Biochemist: The target is the flagellar biosynthesis repressor FlbT from Alphaproteobacteria.

Target sequence: MPLKLSLPRGEKLVVNGAVIKNDGPDVNLVFENQAHIMRQKDIMTLEEATSPGRRIYLAMQCAYMFTDRHAEHLSDFGSLLSEFREAAPSADPITKKIMQLAQDGDLYGALKECRKLIDYEQEILQHVQ

Starting minibinder: MEDEKHAKFFLYLLKFWVKDGHGKFKELREKFIKIIEDPNADPKDLKKLGKEIYKEYKKLINQ

Modelled complex:
């Protein structure tokens, strides 16, 4: 299934673990085969993973993007998600969906849902009381 | 109460940050525990502490 992606000048993609920078004019790309693709803007770094929700995102990101140690990344993700669920049962609609997507092998979908978990985490922090 | 389920989550966050090397949250965690365990605590003290926790979190994510 082809994936179409616009990539403005100077922006980067990660494709199957390789980092690509558009060093020319804005382009439209067509990926004719399956690939693990993330825009640089969506990539979480270890330094940015400063909360449990962000650490969960990072673990799923690694499982999605890298075949090396895939099982380890999934195990880390599962452990972190379990701890989050215990601490915040109110997040169950989000955390259950993340787990379902991951179990179905839709890791990119799980990663997108992890963003909602981060948003929920911040909402709790911002609106304490 | 809704704040009690959020209290467990706040304690989890504070513990996470202390373990992750952000020792500033250790004092905040101790204060948080003291307030939620005190039946005579002034509600505004928890609100003030919550604002302080959020302030430190924002510093953390903006570094």

All structures and binding outcomes here are computed predictions, not measurements.

In the first round, what do the binder replacements p.Lys47His and p.Ile61Trp do to the strength of the complex?

Structural biologist: They are predicted to weaken it greatly, so the starting design remains our baseline. Both sit in the binder's third helix, where Lys47 rests against target Gln129 and Ile61 against target Arg54. The variant cannot be placed reliably on FlbT. Tryptophan may be too bulky here, but either replacement could be responsible.

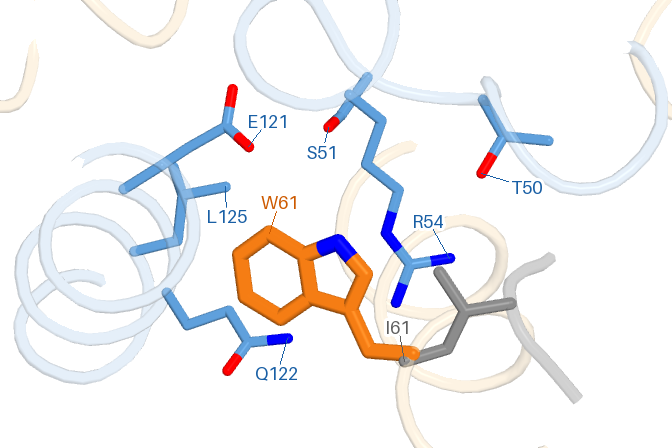
The p.Ile61Trp site with target Thr50, Arg54 and Gln122, showing the old side chain in gray, the new in orange and target residues in blue. Dashes in these pictures mark polar contacts in a single prediction; the discussion ignores those that don't recur across predictions.

Biochemist: Is a variant with p.Lys8Arg and p.Tyr12Gln expected to keep, gain or lose binding?

Structural biologist: It is likely to lose a great deal. In the baseline's first helix, Lys8 hydrogen-bonds to the backbone of target Glu86, and Tyr12 lies against target Pro52, Glu83, Phe84 and Ala87. The new contacts are uncertain, but I suspect the missing ring, since glutamine offers much less nonpolar surface.

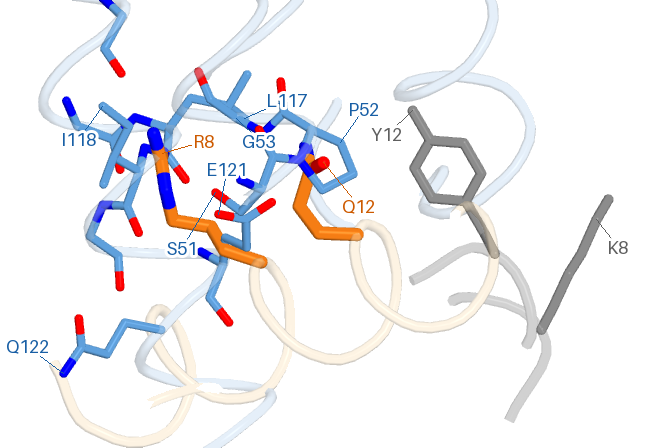
The p.Tyr12Gln and p.Lys8Arg variant overlaid on the baseline's pose, with target Pro52, Leu117 and Glu121.

Biochemist: Do p.Phe10Met and p.Tyr12Phe leave binding unchanged?

Structural biologist: Yes, predicted binding is about the same, and the baseline stays. Binder Phe12 keeps the tyrosine's partners, suggesting that the hydroxyl is dispensable. On the same helix, Met10 still meets target Leu125 and Val128, but both it and His6 lose target Ile124. Binder Lys51 picks up target Gln129.

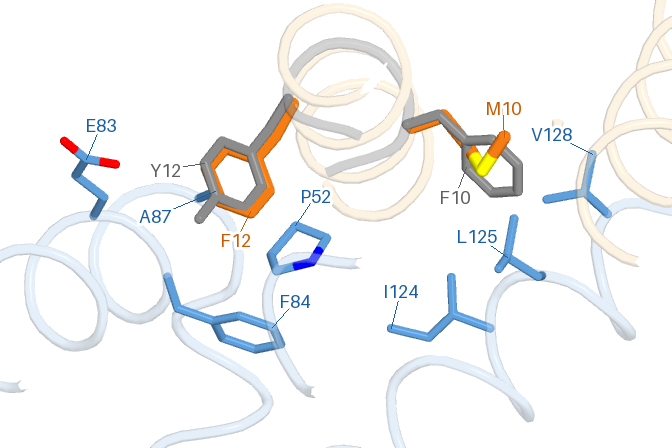
The p.Tyr12Phe and p.Phe10Met sites with target Pro52, Phe84, Ile124 and Leu125.

Biochemist: Are p.Tyr54Val and p.Tyr57Ile likely to hurt the interaction?

Structural biologist: Yes, they likely hurt it badly. In the third helix, position 54 trades target Leu125 and Gln126 for Val128, while position 57 stays on Leu125. Elsewhere, binder Phe10, Trp17 and Leu60 lose target Ile124, Leu125 and Thr50, respectively. Smaller, beta-branched side chains may fill this space poorly and shift how the helices sit.

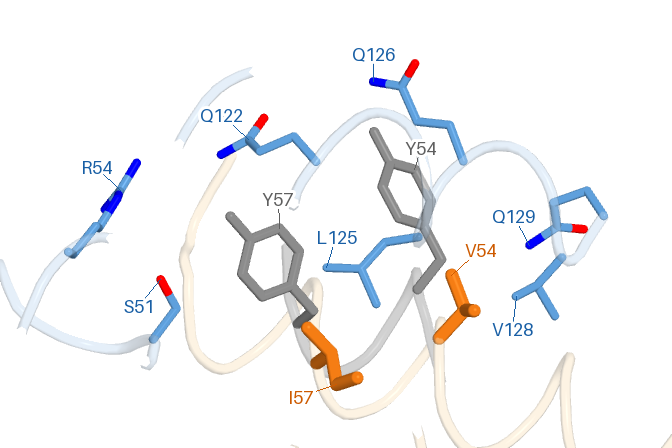
The p.Tyr54Val and p.Tyr57Ile sites with target Leu125, Gln126 and Val128.

Biochemist: Is combining p.Lys8Tyr with p.Tyr57Gln harmful or helpful?

Structural biologist: Very harmful, according to the prediction. It removes the lysine that bonds to target Glu86 and the ring that leans on target Leu125. No dependable arrangement of the complex emerges, so the contacts cannot tell us which matters more.

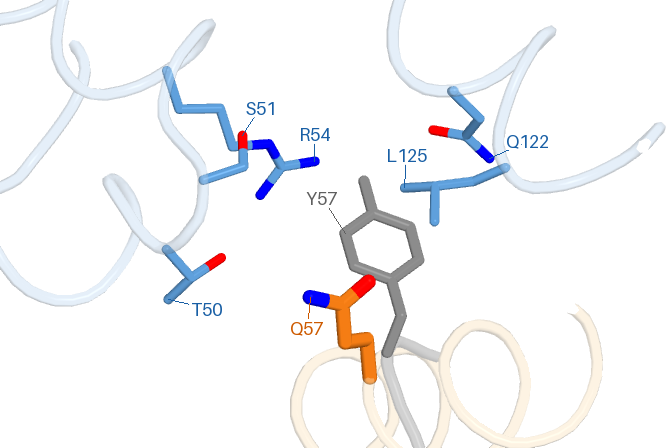
The p.Tyr57Gln site overlaid on the baseline's pose, with target Arg54, Gln122 and Leu125.

Biochemist: What do p.Phe10Pro and p.Tyr57Phe do to the strength of the complex?

Structural biologist: They sharply weaken the modelled complex and leave its geometry uncertain. Binder Phe10 ordinarily covers target Ile124, Leu125 and Val128. Proline lacks both that reach and the backbone hydrogen a helix needs, making it a likelier culprit than the lost hydroxyl at binder position 57.

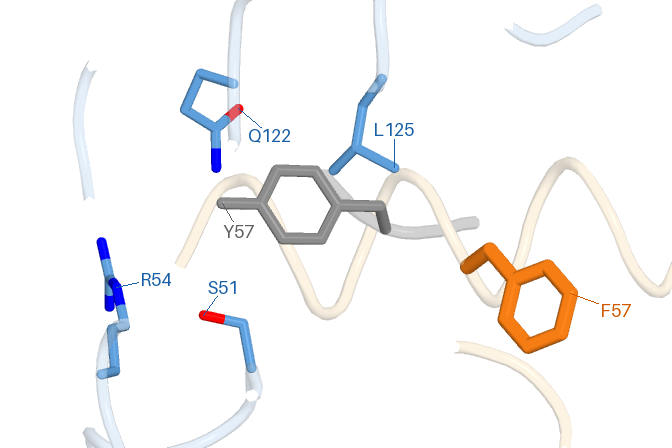
The p.Tyr57Phe site with target Ser51, Arg54, Gln122 and Leu125.

Biochemist: Should I expect p.Phe10Tyr with p.Gly50Leu to keep, gain or lose binding?

Structural biologist: It is likely to gain binding, and both replacements enter the baseline. Gly50, in the binder's third helix, only grazes target Val128, whereas leucine settles against it. Binder Tyr10 keeps target Leu125 but gives up Ile124 and Val128. Replacing glycine plausibly fills a gap and steadies the helix, though this round cannot divide the credit.

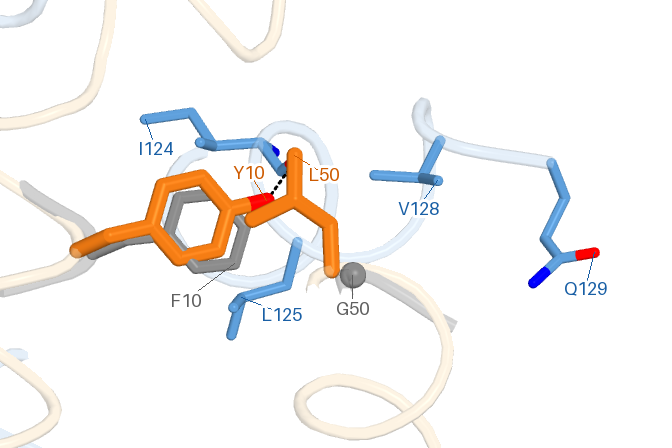
The p.Phe10Tyr and p.Gly50Leu sites with target Ile124, Leu125 and Val128.

Biochemist: Do p.Met1Leu and p.Trp17Gln leave binding unchanged?

Structural biologist: No, predicted binding goes down. Position 1, at the binder's loose end, has no lasting target contact either way. In the first helix, Gln17 preserves the hydrogen bond to the backbone of target Thr50 but lacks tryptophan's contact with Leu125. The large ring may matter, since new contacts from binder Phe9 and Tyr10 to that leucine do not compensate.

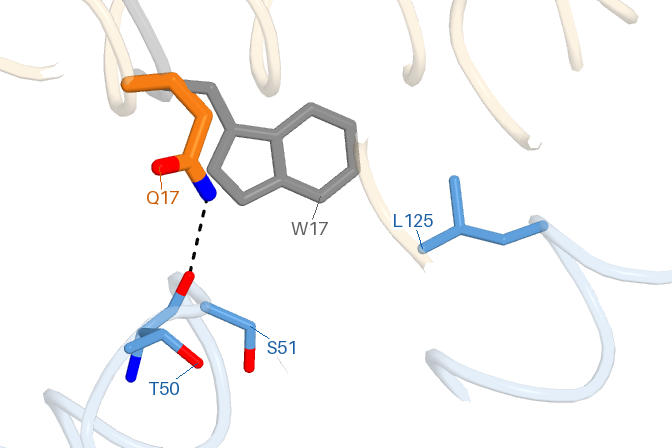
The p.Trp17Gln site with target Thr50, Ser51 and Leu125.

Biochemist: Would p.Asp20Asn and p.Lys51Thr hurt the interaction?

Structural biologist: Yes, they are expected to. Asp20, in the binder's first helix, forms a salt bridge with target Arg55, while neutral asparagine finds no stable partner. In the third helix, Lys51 lies against target Gln129, but threonine only brushes Val128. Losing the charge pair is a plausible cause, although binder Ile61 also leaves target Arg54.

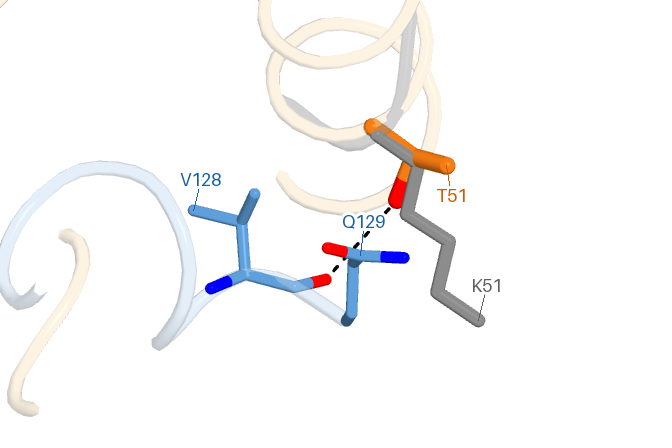
The p.Lys51Thr site with target Val128 and Gln129.

Biochemist: Are p.Phe9Tyr and p.Lys55Asp harmful or helpful?

Structural biologist: Harmful, as modelled. Phe9, in the binder's first helix, nestles among target Phe84, Ala87, Ala88, Glu121 and Ile124. Tyrosine stays there and adds a hydrogen bond to Glu121, which may not repay the cost of taking its hydroxyl out of water. Binder position 55 has no persistent target contact before or after, but aspartate could destabilize the third helix.

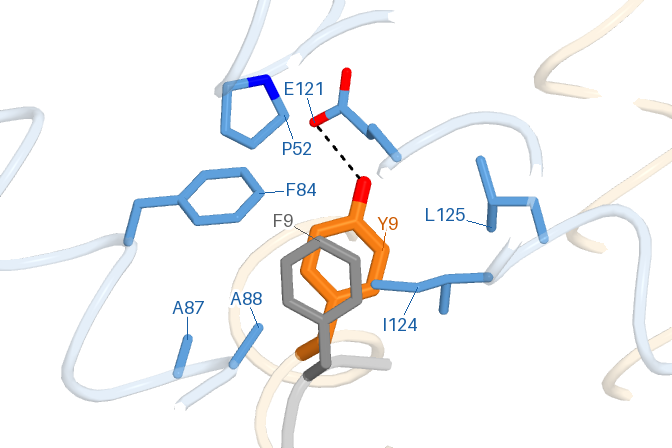
The p.Phe9Tyr site with target Phe84, Ala87, Glu121 and Ile124.

Biochemist: How do p.Leu13Glu and p.Leu60Ile affect the strength of the complex?

Structural biologist: The computed complex is far weaker. Leu13, in the binder's first helix, touches target Pro52 and Leu125. Glutamate keeps those nonpolar neighbors but brings a negative charge close to target Glu121. Repulsion and charge burial probably explain the loss, since position 60 in the third helix meets target Thr50 with either side chain.

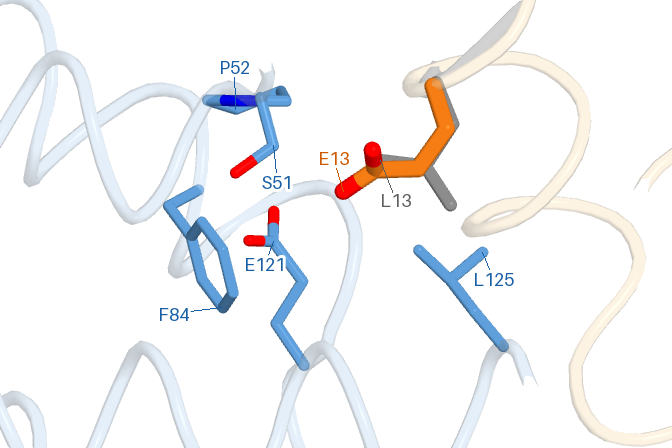
The p.Leu13Glu site with target Pro52, Glu121 and Leu125.

Biochemist: Is a variant with p.Glu2Lys and p.Leu50Gln expected to keep, gain or lose binding?

Structural biologist: It is expected to gain, and both replacements join the baseline. The contacts do not explain why. Binder Gln50 rests on target Val128 as leucine does, and position 2, ahead of the first helix, has no regular partner in either form. Glutamine may suit a partly exposed edge, or lysine may improve the overall electrostatics.

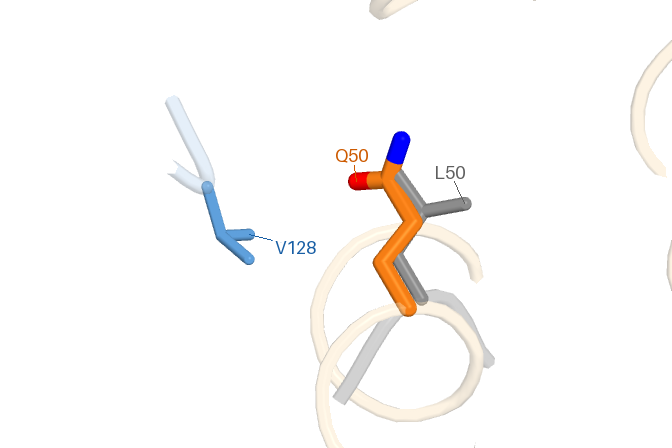
The p.Leu50Gln site with target Val128.

Biochemist: Do p.Lys8Ile and p.Gln63Ser leave binding unchanged?

Structural biologist: Yes, it is essentially unchanged in the prediction, so neither is adopted. Binder Ile8 keeps target Ala87 but loses Glu86, including the backbone hydrogen bond. At the binder's tail, serine gives up glutamine's faint contact with target Glu47 and Thr50. Those interactions appear dispensable.

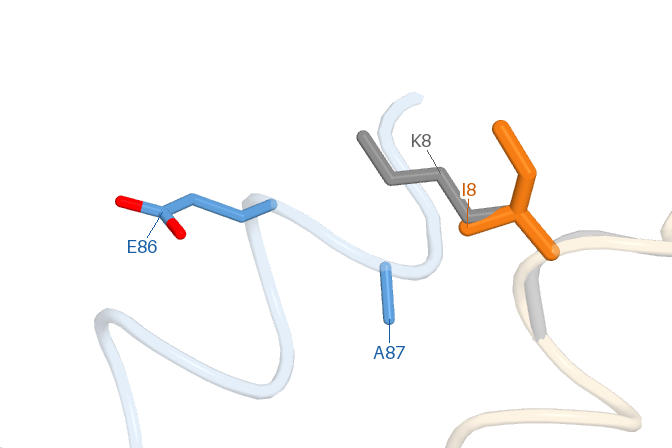
The p.Lys8Ile site with target Glu86 and Ala87.

Biochemist: Are p.His6Tyr and p.Phe9Leu likely to hurt the interaction?

Structural biologist: Yes, the prediction is that they do. Position 6, in the first helix, touches target Ile124 with either ring. Binder Leu9 retains target Phe84, Ala88 and Ile124 and forms a backbone hydrogen bond with Ala87, but no longer reaches Glu121. Leucine may fill this pocket less completely than phenylalanine.

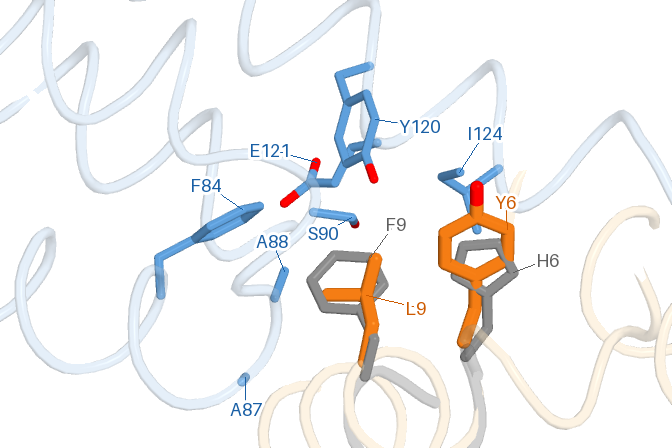
The p.Phe9Leu and p.His6Tyr sites with target Phe84, Ala88, Glu121 and Ile124.

Biochemist: Is p.Lys8His with p.Tyr54Met harmful or helpful?

Structural biologist: Very harmful to predicted binding. Binder His8 keeps only target Ala87, while Met54 holds target Leu125 and exchanges Gln126 for Gln129. Binder Tyr57 leaves target Gln122 and Leu125, and binder Ile61 leaves target Arg54, both turning to target Thr50. Because position 8 seems to tolerate losing its hydrogen bond, I suspect Tyr54 is needed to seat the third helix.

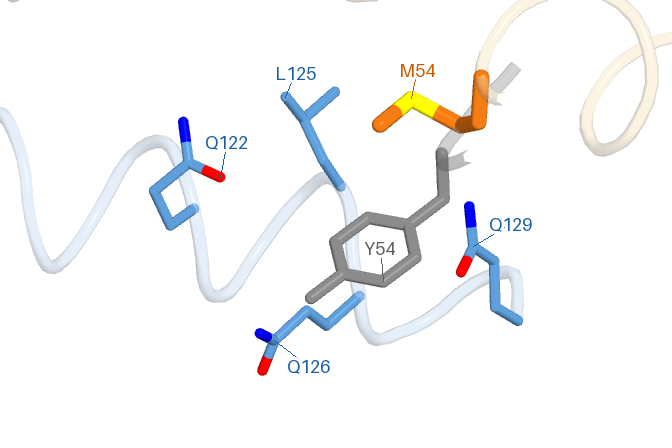
The p.Tyr54Met site with target Gln122, Leu125, Gln126 and Gln129.

Biochemist: What do p.Phe16Tyr and p.Tyr54Ile do to the strength of the complex?

Structural biologist: They are predicted to weaken it. In the binder's first helix, Tyr16 keeps target Ser51, Pro52 and Arg55 and adds a hydrogen bond to the backbone of Ala49, but binder Asp20 loses its salt bridge. Binder Ile54 swaps target Gln126 for Val128, and binder Tyr57 and Ile61 again meet target Thr50. That fits a positioning role for Tyr54, though either replacement could contribute.

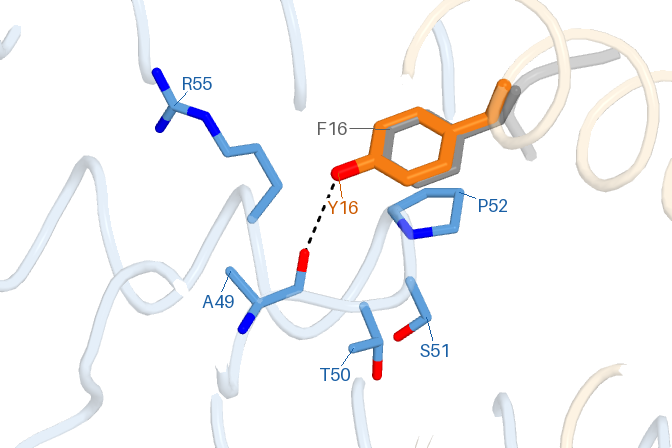
The p.Phe16Tyr site with target Ala49, Ser51, Pro52 and Arg55.

Biochemist: Would p.Tyr57Gln with p.Ile61Ser keep, gain or lose binding?

Structural biologist: It is likely to keep it, and the baseline stands. Binder Gln57 still touches target Leu125 and hydrogen-bonds to Gln122, where tyrosine simply rests. Binder Ser61 loses target Arg54 and only skims Thr50. This tolerance points toward p.Lys8Tyr as the problem in its earlier pairing with p.Tyr57Gln, although the baselines differ.

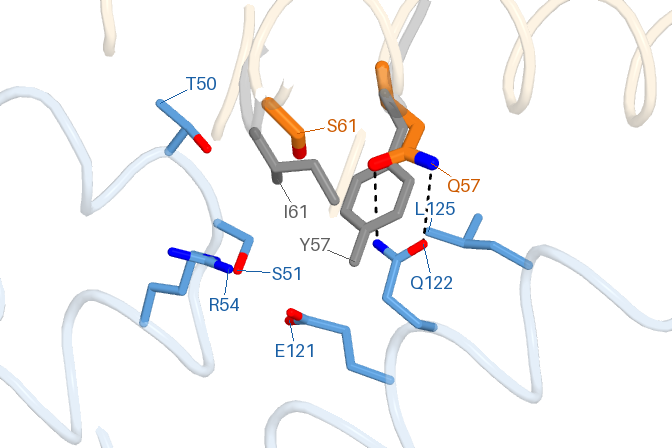
The p.Tyr57Gln and p.Ile61Ser sites with target Thr50, Arg54, Gln122 and Leu125.

Biochemist: Which design comes out best overall?

Structural biologist: The one carrying p.Glu2Lys, p.Phe10Tyr and p.Gly50Gln relative to the start. Its predicted binding is far better than the starting design's, and its interface is modelled with confidence.

Final sequence: MKDEKHAKFYLYLLKFWVKDGHGKFKELREKFIKIIEDPNADPKDLKKLQKEIYKEYKKLINQ

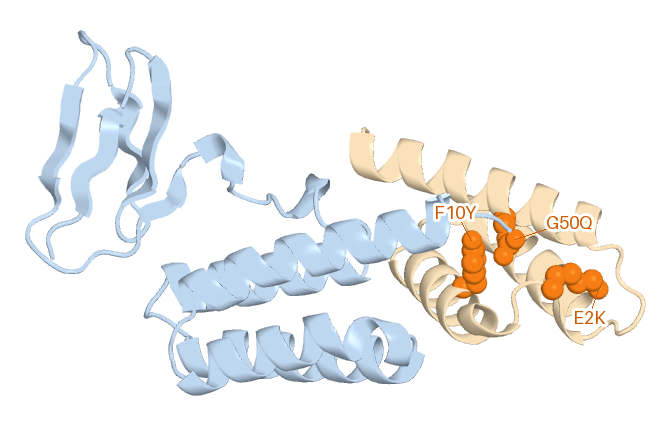
The whole final complex, with the target pale blue, the binder pale orange and side chains that differ from the start as orange spheres.

Biochemist: So what does this target want from a binder?

Structural biologist: The predictions favor two helices covering a largely nonpolar surface formed by target Pro52, Phe84, Ala87, Ile124, Leu125 and Val128. Since the replacements come in pairs, preferences at single positions are inferences.

On the binder's first helix, they favor phenylalanine at 9, an aromatic ring at 12, nonpolar leucine at 13 and tryptophan at 17, with Phe16 and a negatively charged Asp20 meeting target Arg55. Tyrosine fits at 10. On the third helix, they favor tyrosine at 54, against target Leu125 and Gln126, and a side chain at 50 long enough to reach target Val128. There is some latitude for isoleucine at 8, or glutamine at 57 together with serine at 61.

They argue against proline within the first helix, a negative charge facing target Glu121, smaller replacements for the rings at binder positions 9, 12, 17 and 54, and possibly bulky rings at 8 and 61. Added hydrogen bonds do not guarantee better predicted binding, so preserving the close nonpolar fit and the salt bridge comes first.